The target is a bacterial Cupin 2 conserved barrel domain-containing protein.

Target sequence: MTYIDPVQASPANYQTLMENEHVRVLGMTLKAGEKDQPHSHPSETVYFVKGAKVKIHMPNGEAMDADIPDGHIMWHEEWTHQVENVGSNDLYAIIVENKSAAS

Starting binder sequence: MSSFSFSFNLDDPESLKAFEKLIEAAEKLLEAQAKGEEDFFENFDFSDSDEDIKQLIKQMANFSTEALKVLKALFAVAREEAKKRSKS

Co-folded model of the target and the binder:
């Protein structure tokens, strides 16, 4: 599966807030009813400042539903997905990508 | 399973304690990484931590120094947001 950078694939939804050799911090915005473009993250920790009801689409055609509250924290290893806001609330999250997994 | 998640009740004093524990863990891991020490978990007090919080702290031991610094700052922001909501 090809690694797809979120800032390049979905620039309306992902903004780089800080980046160096080892870490990148993104601001993620996904308005009610909006779907971003498919994209990848390395190992990531996500803090949802504003939560929303989402459907997360996976490359194999599977989807996961989540009702994400404000203040929710998630950790995930490297993955590729597409996020759909299926609720009535705008989503805003801070994403911390750990770029130094290789060594 | 390669993921986990948890939610904080932002207007709950127990959530403030959780963020303070996560900040403490990041600080101690950064100190351990700077000294090349690997006995962090033997000396860390998990006694009042939820299982998902324990699992995040265990994953943090595998994070880069730069990721830990950013996570510490993020947890501090989350703590301040929780304080703000607990007063309203």
């Amino acid at each position: 599966m090809t690694y797809i950078d979120p800032v390049q694939a979905s620039p309306a939804n992902y903004q780089t807030l800080m980046e160096n050799e080892h870490v990148r911090v993104l601001g993620m915005t996904l308005k009610a009813g909006e779907k971003d473009q498919p994209h990848s993250h390395p190992s990531e920790t996500v803090y949802f400042v504003k939560g929303a009801k989402v459907k997360i689409h996976m490359p194999n055609g599977e989807a996961m539903d989540a009702d994400i509250p404000d203040g929710h924290i998630m950790w995930h290893e490297e993955w590729t997905h597409q996020v759909e806001n299926v609720g009535s609330n705008d989503l805003y999250a801070i994403i911390v990508e750990n770029k130094s997994a290789a060594s | 399973m390669s993921s986990f998640s948890f939610s904080f009740n932002l207007d709950d004093p127990e959530s403030l304690k959780a963020f303070e524990k996560l900040i403490e863990a990041a600080e101690k891991l950064l100190e351990a990484q700077a000294k090349g020490e690997e006995d962090f978990f033997e000396n860390f007090d998990f006694s009042d931590s939820d299982e998902d919080i324990k699992q995040l702290i265990k994953q943090m031991a595998n994070f880069s120094t730069e990721a830990l610094k950013v996570l510490k700052a993020l947890f501090a922001v989350a703590r301040e947001e929780a304080k703000k909501r607990s007063k309203s």

All structures and binding changes here come from computational predictions, not from measurements.

## Design 1

The starting binder, our first incumbent, receives S2→L, F6→Y, Q59→V and E66→L. The original residues touch, respectively, the target's E77, H72/I73, W75 and N20/H22/V23. The combination is predicted to be very harmful. The variant cannot be placed reliably on the target, so its contacts offer no explanation.

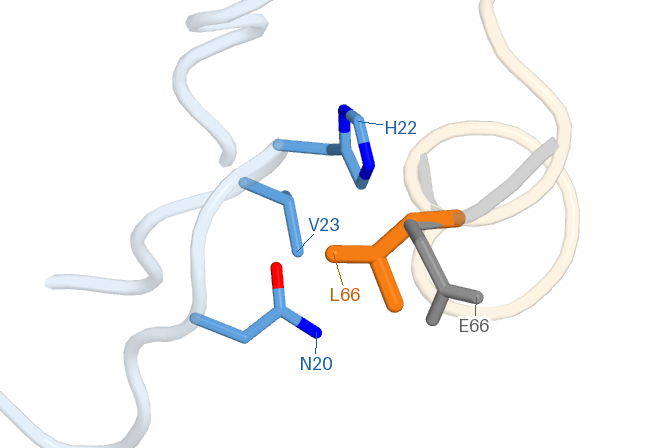
E66→L near target N20, H22 and V23, overlaid on the earlier pose, with the old side chain gray, the new one orange and target residues blue. Only one of the repeated predictions is pictured each time, with dashes for its possible hydrogen bonds; the description keeps to bonds found in a majority of the models.

## Design 2

S2→Y and F4→W alter residues whose backbones pair with target E77 and W75. Alongside them come E66→I, beside target H22, and F75→Y, against target I73. Together they are predicted to do considerable harm. No dependable pose emerges, and no single mutation can be blamed.

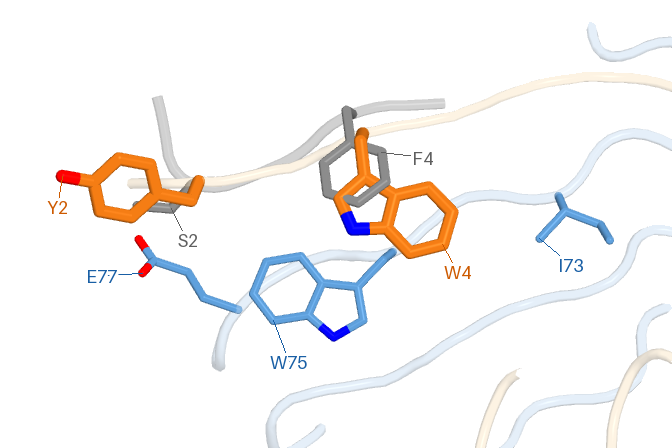
S2→Y and F4→W with target I73, W75 and E77.

## Design 3

S5→N changes a strand serine that hydrogen-bonds to target H72 and lies against M74. The prediction is that this is harmful. The binding geometry becomes uncertain; perhaps the longer amide cannot reproduce serine's hydrogen bond in this arrangement of the strand.

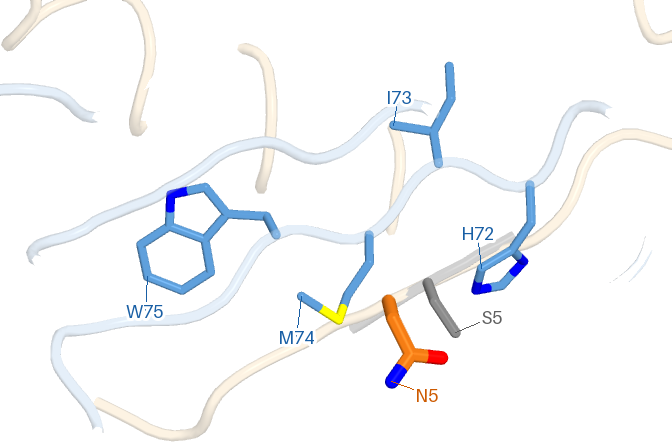
S5→N with target H72, I73, M74 and W75.

## Design 4

This design combines F6→P, S7→R, F19→N and F75→I. All three phenylalanines rest on target I73, while S7 meets target P69 and H72. The set is predicted to be very harmful, leaving no convincing complex. Proline lacks the backbone NH used in strand pairing, a plausible cause, although the loss of aromatic packing may also matter.

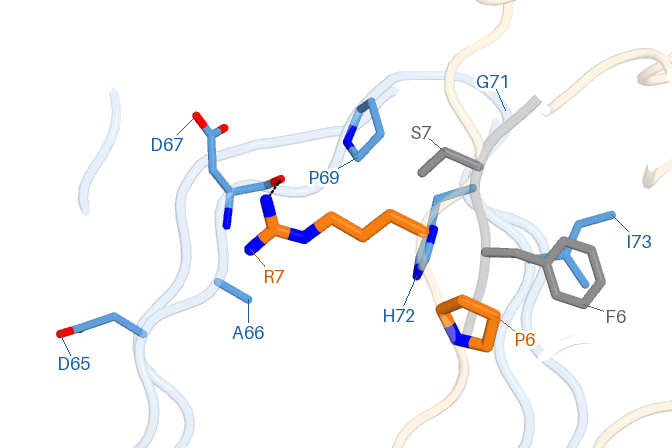
F6→P and S7→R near target P69, H72 and I73.

## Design 5

Q59→I replaces a glutamine in the binder's second helix that leans on target W75. It is predicted to be harmful, and the docking becomes unclear. Isoleucine branches close to the backbone and may follow the tryptophan's surface less easily than a long, flexible side chain.

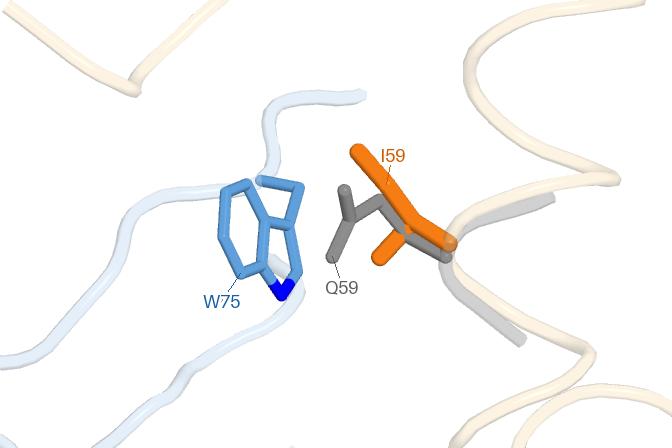
Q59→I beside target W75.

## Design 6

In the binder's third helix, A78→Y replaces a methyl group that touches target Y47. Severe harm is predicted. There is no trustworthy pose to inspect, but a large ring may simply not fit where the helix approaches the target.

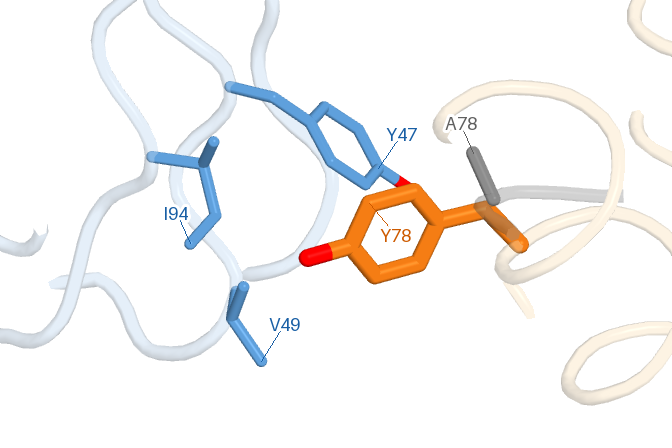
A78→Y with target Y47, V49 and I94.

## Design 7

E66→L now appears alone. This third-helix glutamate hydrogen-bonds to target N20 and contacts H22 and V23. The mutation is predicted to be very harmful, with no settled placement of the binder. Leucine cannot make that hydrogen bond, suggesting that this patch needs a polar partner. This mutation could account for design 1, though it does not clear the other three.

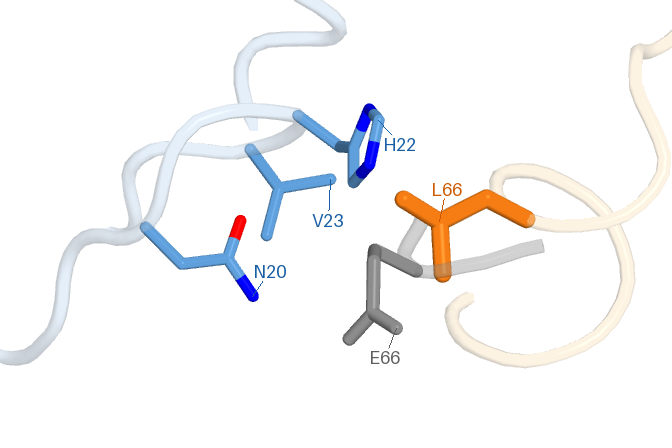
E66→L with target N20, H22 and V23.

## Design 8

A78→L puts an aliphatic side chain in place of the alanine facing target Y47. This too is predicted to be very harmful, and no reliable complex results. With tyrosine and leucine both disfavored, size is the likely problem.

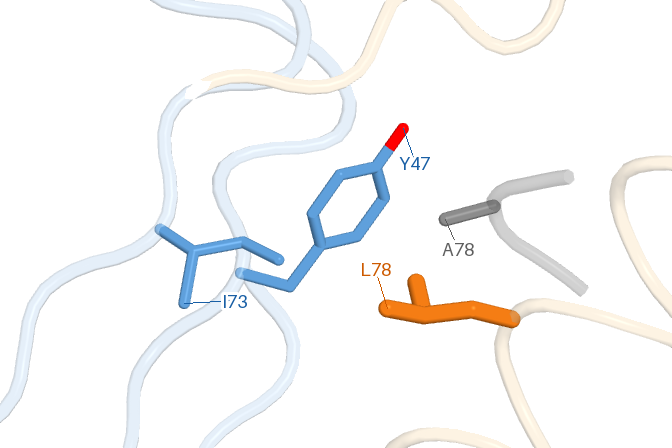
A78→L with target Y47 and I73.

## Design 9

A67→Y enlarges another third-helix alanine, which touches target V23 and N98. The mutation is predicted to be helpful, and this design becomes the incumbent.

Y67 keeps both contacts, reaches target V96 and E97, and hydrogen-bonds to the T45 side chain and the backbones of T45 and V96. The ring seems to fill available space while its hydroxyl finds polar partners. That apparently outweighs the packing lost between binder E66 and target V23, and between binder V70 and target V25.

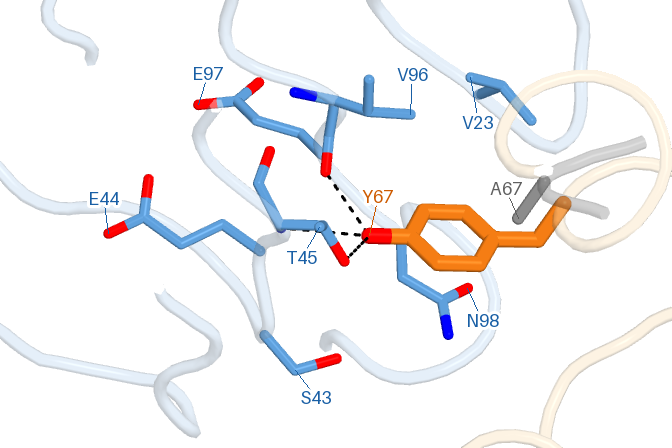
A67→Y among target V23, T45, V96, E97 and N98.

## Design 10

With Y67 in place, F6→L changes a strand residue that packs against target I73 and makes backbone hydrogen bonds with H72 and I73. It is predicted to be very helpful, and L6 joins the incumbent.

The pose shifts. Binder L6 now pairs its backbone with target W75, binder F4 takes over from S2 in pairing with target E77, and binder S5 meets target H76. In effect, the strand's pairing slides by two residues. The benefit probably comes from this new register more than from any contact of the leucine side chain.

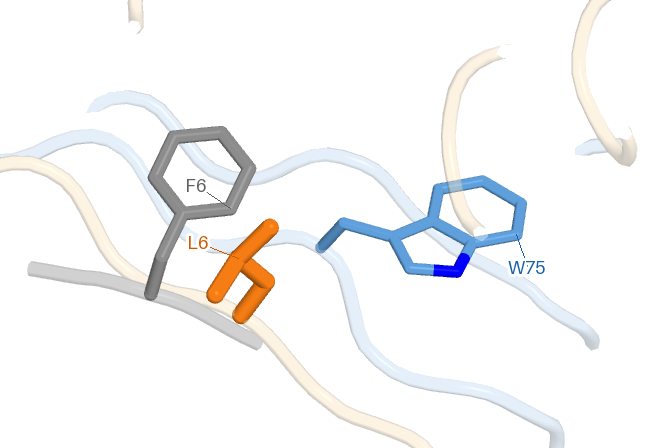
F6→L beside target W75, with the old binder overlaid on the new pose.

## Design 11

The mutations are M1→L, S64→R, A78→W and R85→H. In the incumbent, M1 has no stable partner, S64 touches target H22, A78 meets target Y47 and I73, and R85 grazes target D70 and G71. The result is predicted to be very harmful, with no credible pose. Crowding by W78 would fit designs 6 and 8, but its effect is not isolated.

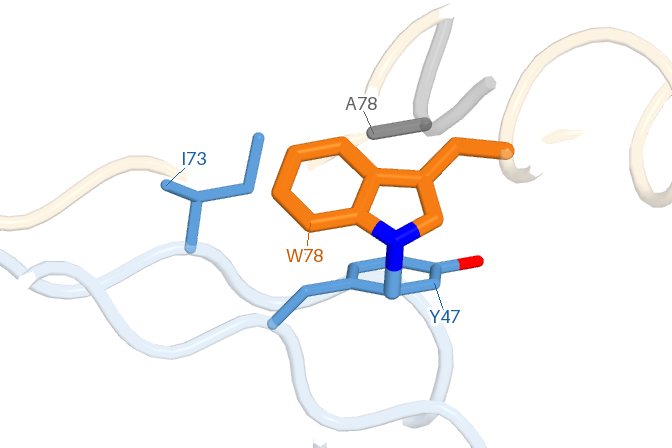
A78→W with target Y47 and I73.

## Design 12

K54→A shortens a second-helix lysine that makes no lasting contact with the target. It is predicted to be harmless but brings no gain, so K54 stays. Binder Q59 loses its hydrogen bond to target W75, which suggests that this bond contributes little.

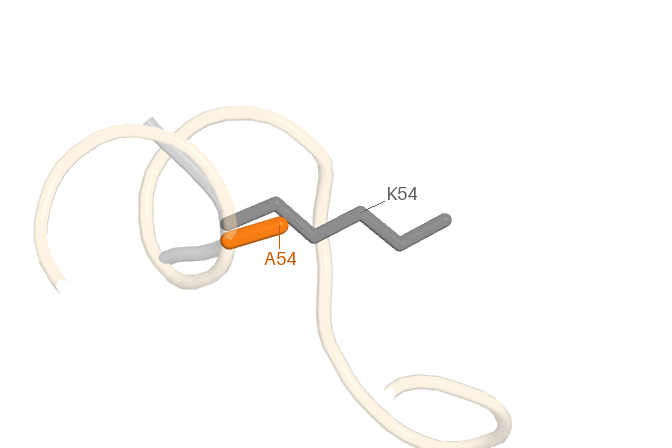
K54→A, with no target residue near enough to show.

## Design 13

S64→Y changes a loop residue lying against target H22. The predicted effect is neutral, and the incumbent stands. Y64 touches target S100 as well as H22, a reminder that an added contact need not improve predicted binding.

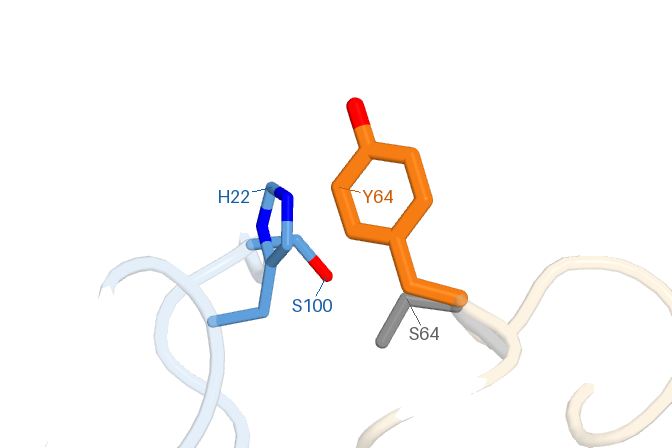
S64→Y with target H22 and S100.

## Design 14

Here S3→L, F4→R, S5→N and Q59→K come together. Beforehand, S3 hydrogen-bonds to the backbone of target E78, F4 contacts target W75 and E77, S5 touches target H76, and Q59 hydrogen-bonds to target W75 and E77. The group is predicted to be helpful, and all four are carried forward.

L3 and K59 now lie against target W75, while binder F63 and Y67 lose touch with it. R4 keeps the backbone pairing with target E77, and N5 still meets H76. New packing around the tryptophan, or positive charge near the glutamate, may explain the gain, but no mutation can be credited alone. S5→N, unfavorable in design 3, may be tolerated because it now faces a different neighbor.

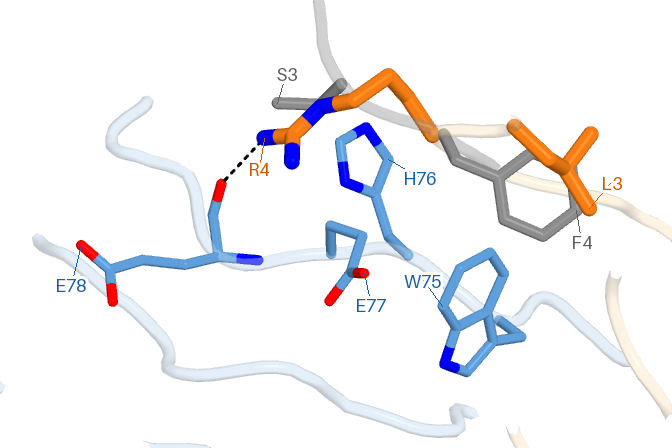
S3→L and F4→R with target W75, H76, E77 and E78.

## Design 15

S2→N alters a residue that has had no steady partner since the strand shifted. It is predicted to be harmless, with no real benefit, and is not kept. N2 likewise stays unengaged, consistent with this position now lying outside the interface.

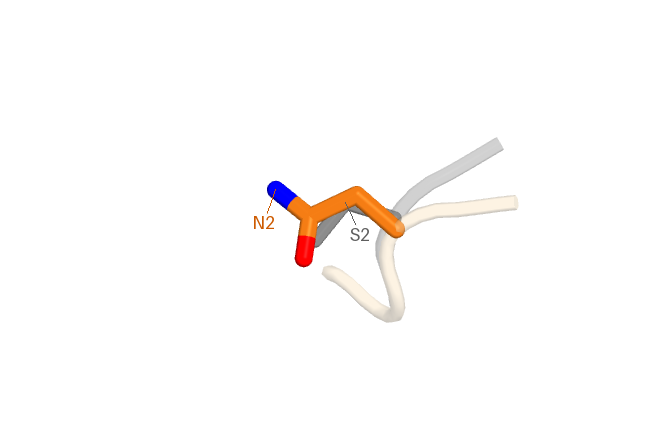
S2→N, with no target residue within drawing distance.

## Design 16

Two reversions, L3→S and L6→F, accompany A18→K and A61→E. L3 packs against target W75 and L6 pairs with its backbone; neither alanine has a stable target contact. The prediction is for substantial harm.

F6 keeps the pairing and adds packing on target W75, while S3 moves to target E77. Binder N5 gains hydrogen bonds, but R4 lets go of target E77 and binder F75 leaves target I73. The reversions may unsettle the strand, although the new helix charges cannot be ruled out.

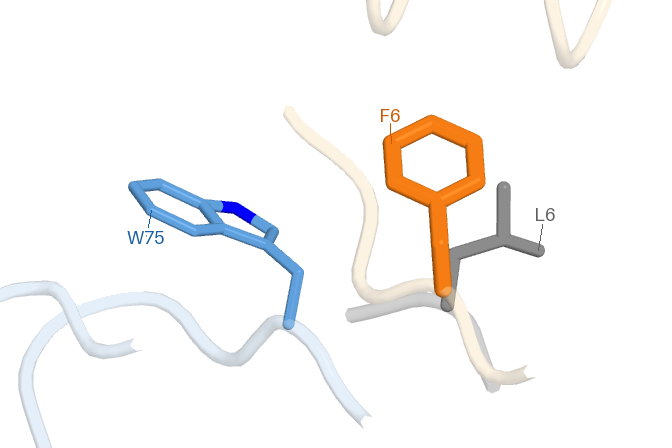
L6→F beside target W75.

## Design 17

F8→Y adds a hydroxyl to the strand residue that now packs against target I73 and hydrogen-bonds through its backbone to H72 and I73. This is predicted to be very harmful.

Y8 retains the packing and the H72 bond but loses backbone pairing with target I73. Binder R4 also loses its pairing with target E77, and L3 leaves target W75 for M64 and W79. The hydroxyl may be hard to accommodate in a nonpolar spot, displacing the strand.

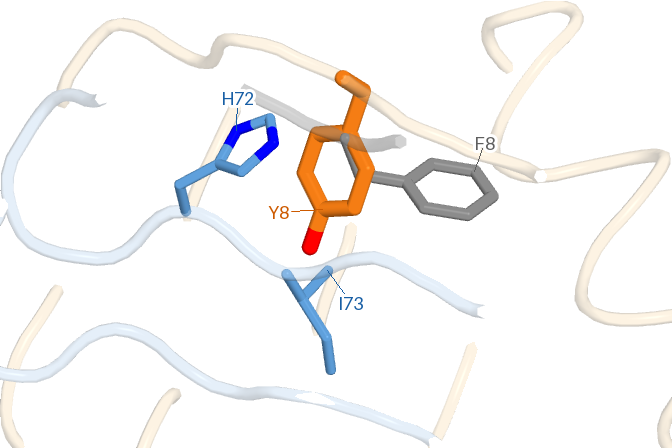
F8→Y with target H72 and I73.

## Design 18

F8→S is combined with L56→F, S64→D and R85→L. F8 holds target H72 and I73, L56 rests on target W75, and S64 and R85 only brush target H22/S100 and D70/G71, respectively. The set is predicted to be very harmful.

S8 scarcely reaches target H72, and binder L3 and R4 lose target W75 and E77. F56 still meets W75, D64 hydrogen-bonds to target S100, and L85 has no steady partner. Removal of the F8 ring is the likeliest cause given design 17, though this remains an inference.

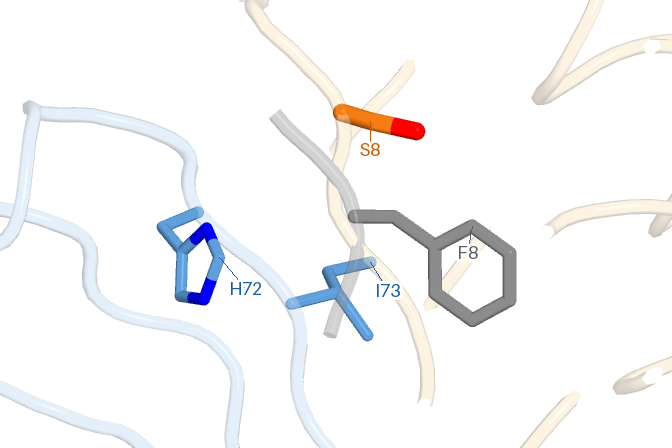
F8→S with target H72 and I73.

## What the target wants

The best binder overall is design 14, which carries S3→L, F4→R, S5→N, F6→L, Q59→K and A67→Y. It is predicted to bind far better than the starting binder, with a confidently modelled interface.

Final binder sequence: MSLRNLSFNLDDPESLKAFEKLIEAAEKLLEAQAKGEEDFFENFDFSDSDEDIKQLIKKMANFSTEYLKVLKALFAVAREEAKKRSKS

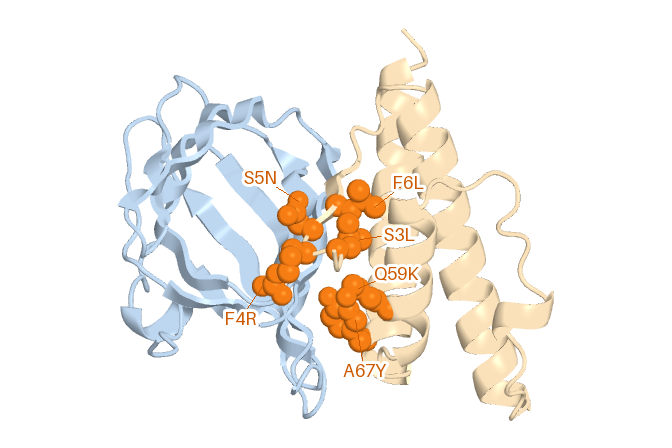
The final complex, with the target pale blue, the binder pale orange and side chains that differ from the start as orange spheres.

The predictions favor a binder whose backbone at positions 4, 6 and 8 pairs with target E77, W75 and I73. Leucine is preferred over phenylalanine at 6, apparently for the register it allows, and phenylalanine over tyrosine at 8. Target W75 is covered by side chains with substantial aliphatic portions, from binder L3, L56 and K59, while target I73 is met by the rings of binder F8, F19 and F75.

On the third helix, the predictions favor tyrosine at 67, which combines packing with hydrogen bonds to target T45 and V96. Binder V70, L71 and L74 supply a nonpolar face against target V23, V96, Y47 and I94, though they are never varied. Glutamate is preferred at 66 and a small residue at 78, with the single-mutation evidence for both coming from the earlier pose.

The changes to avoid, by these predictions, are bulk at 78, a hydrophobic replacement at 66, an added hydroxyl or a lost ring at 8, and mutations that loosen the strand's backbone pairing with the target.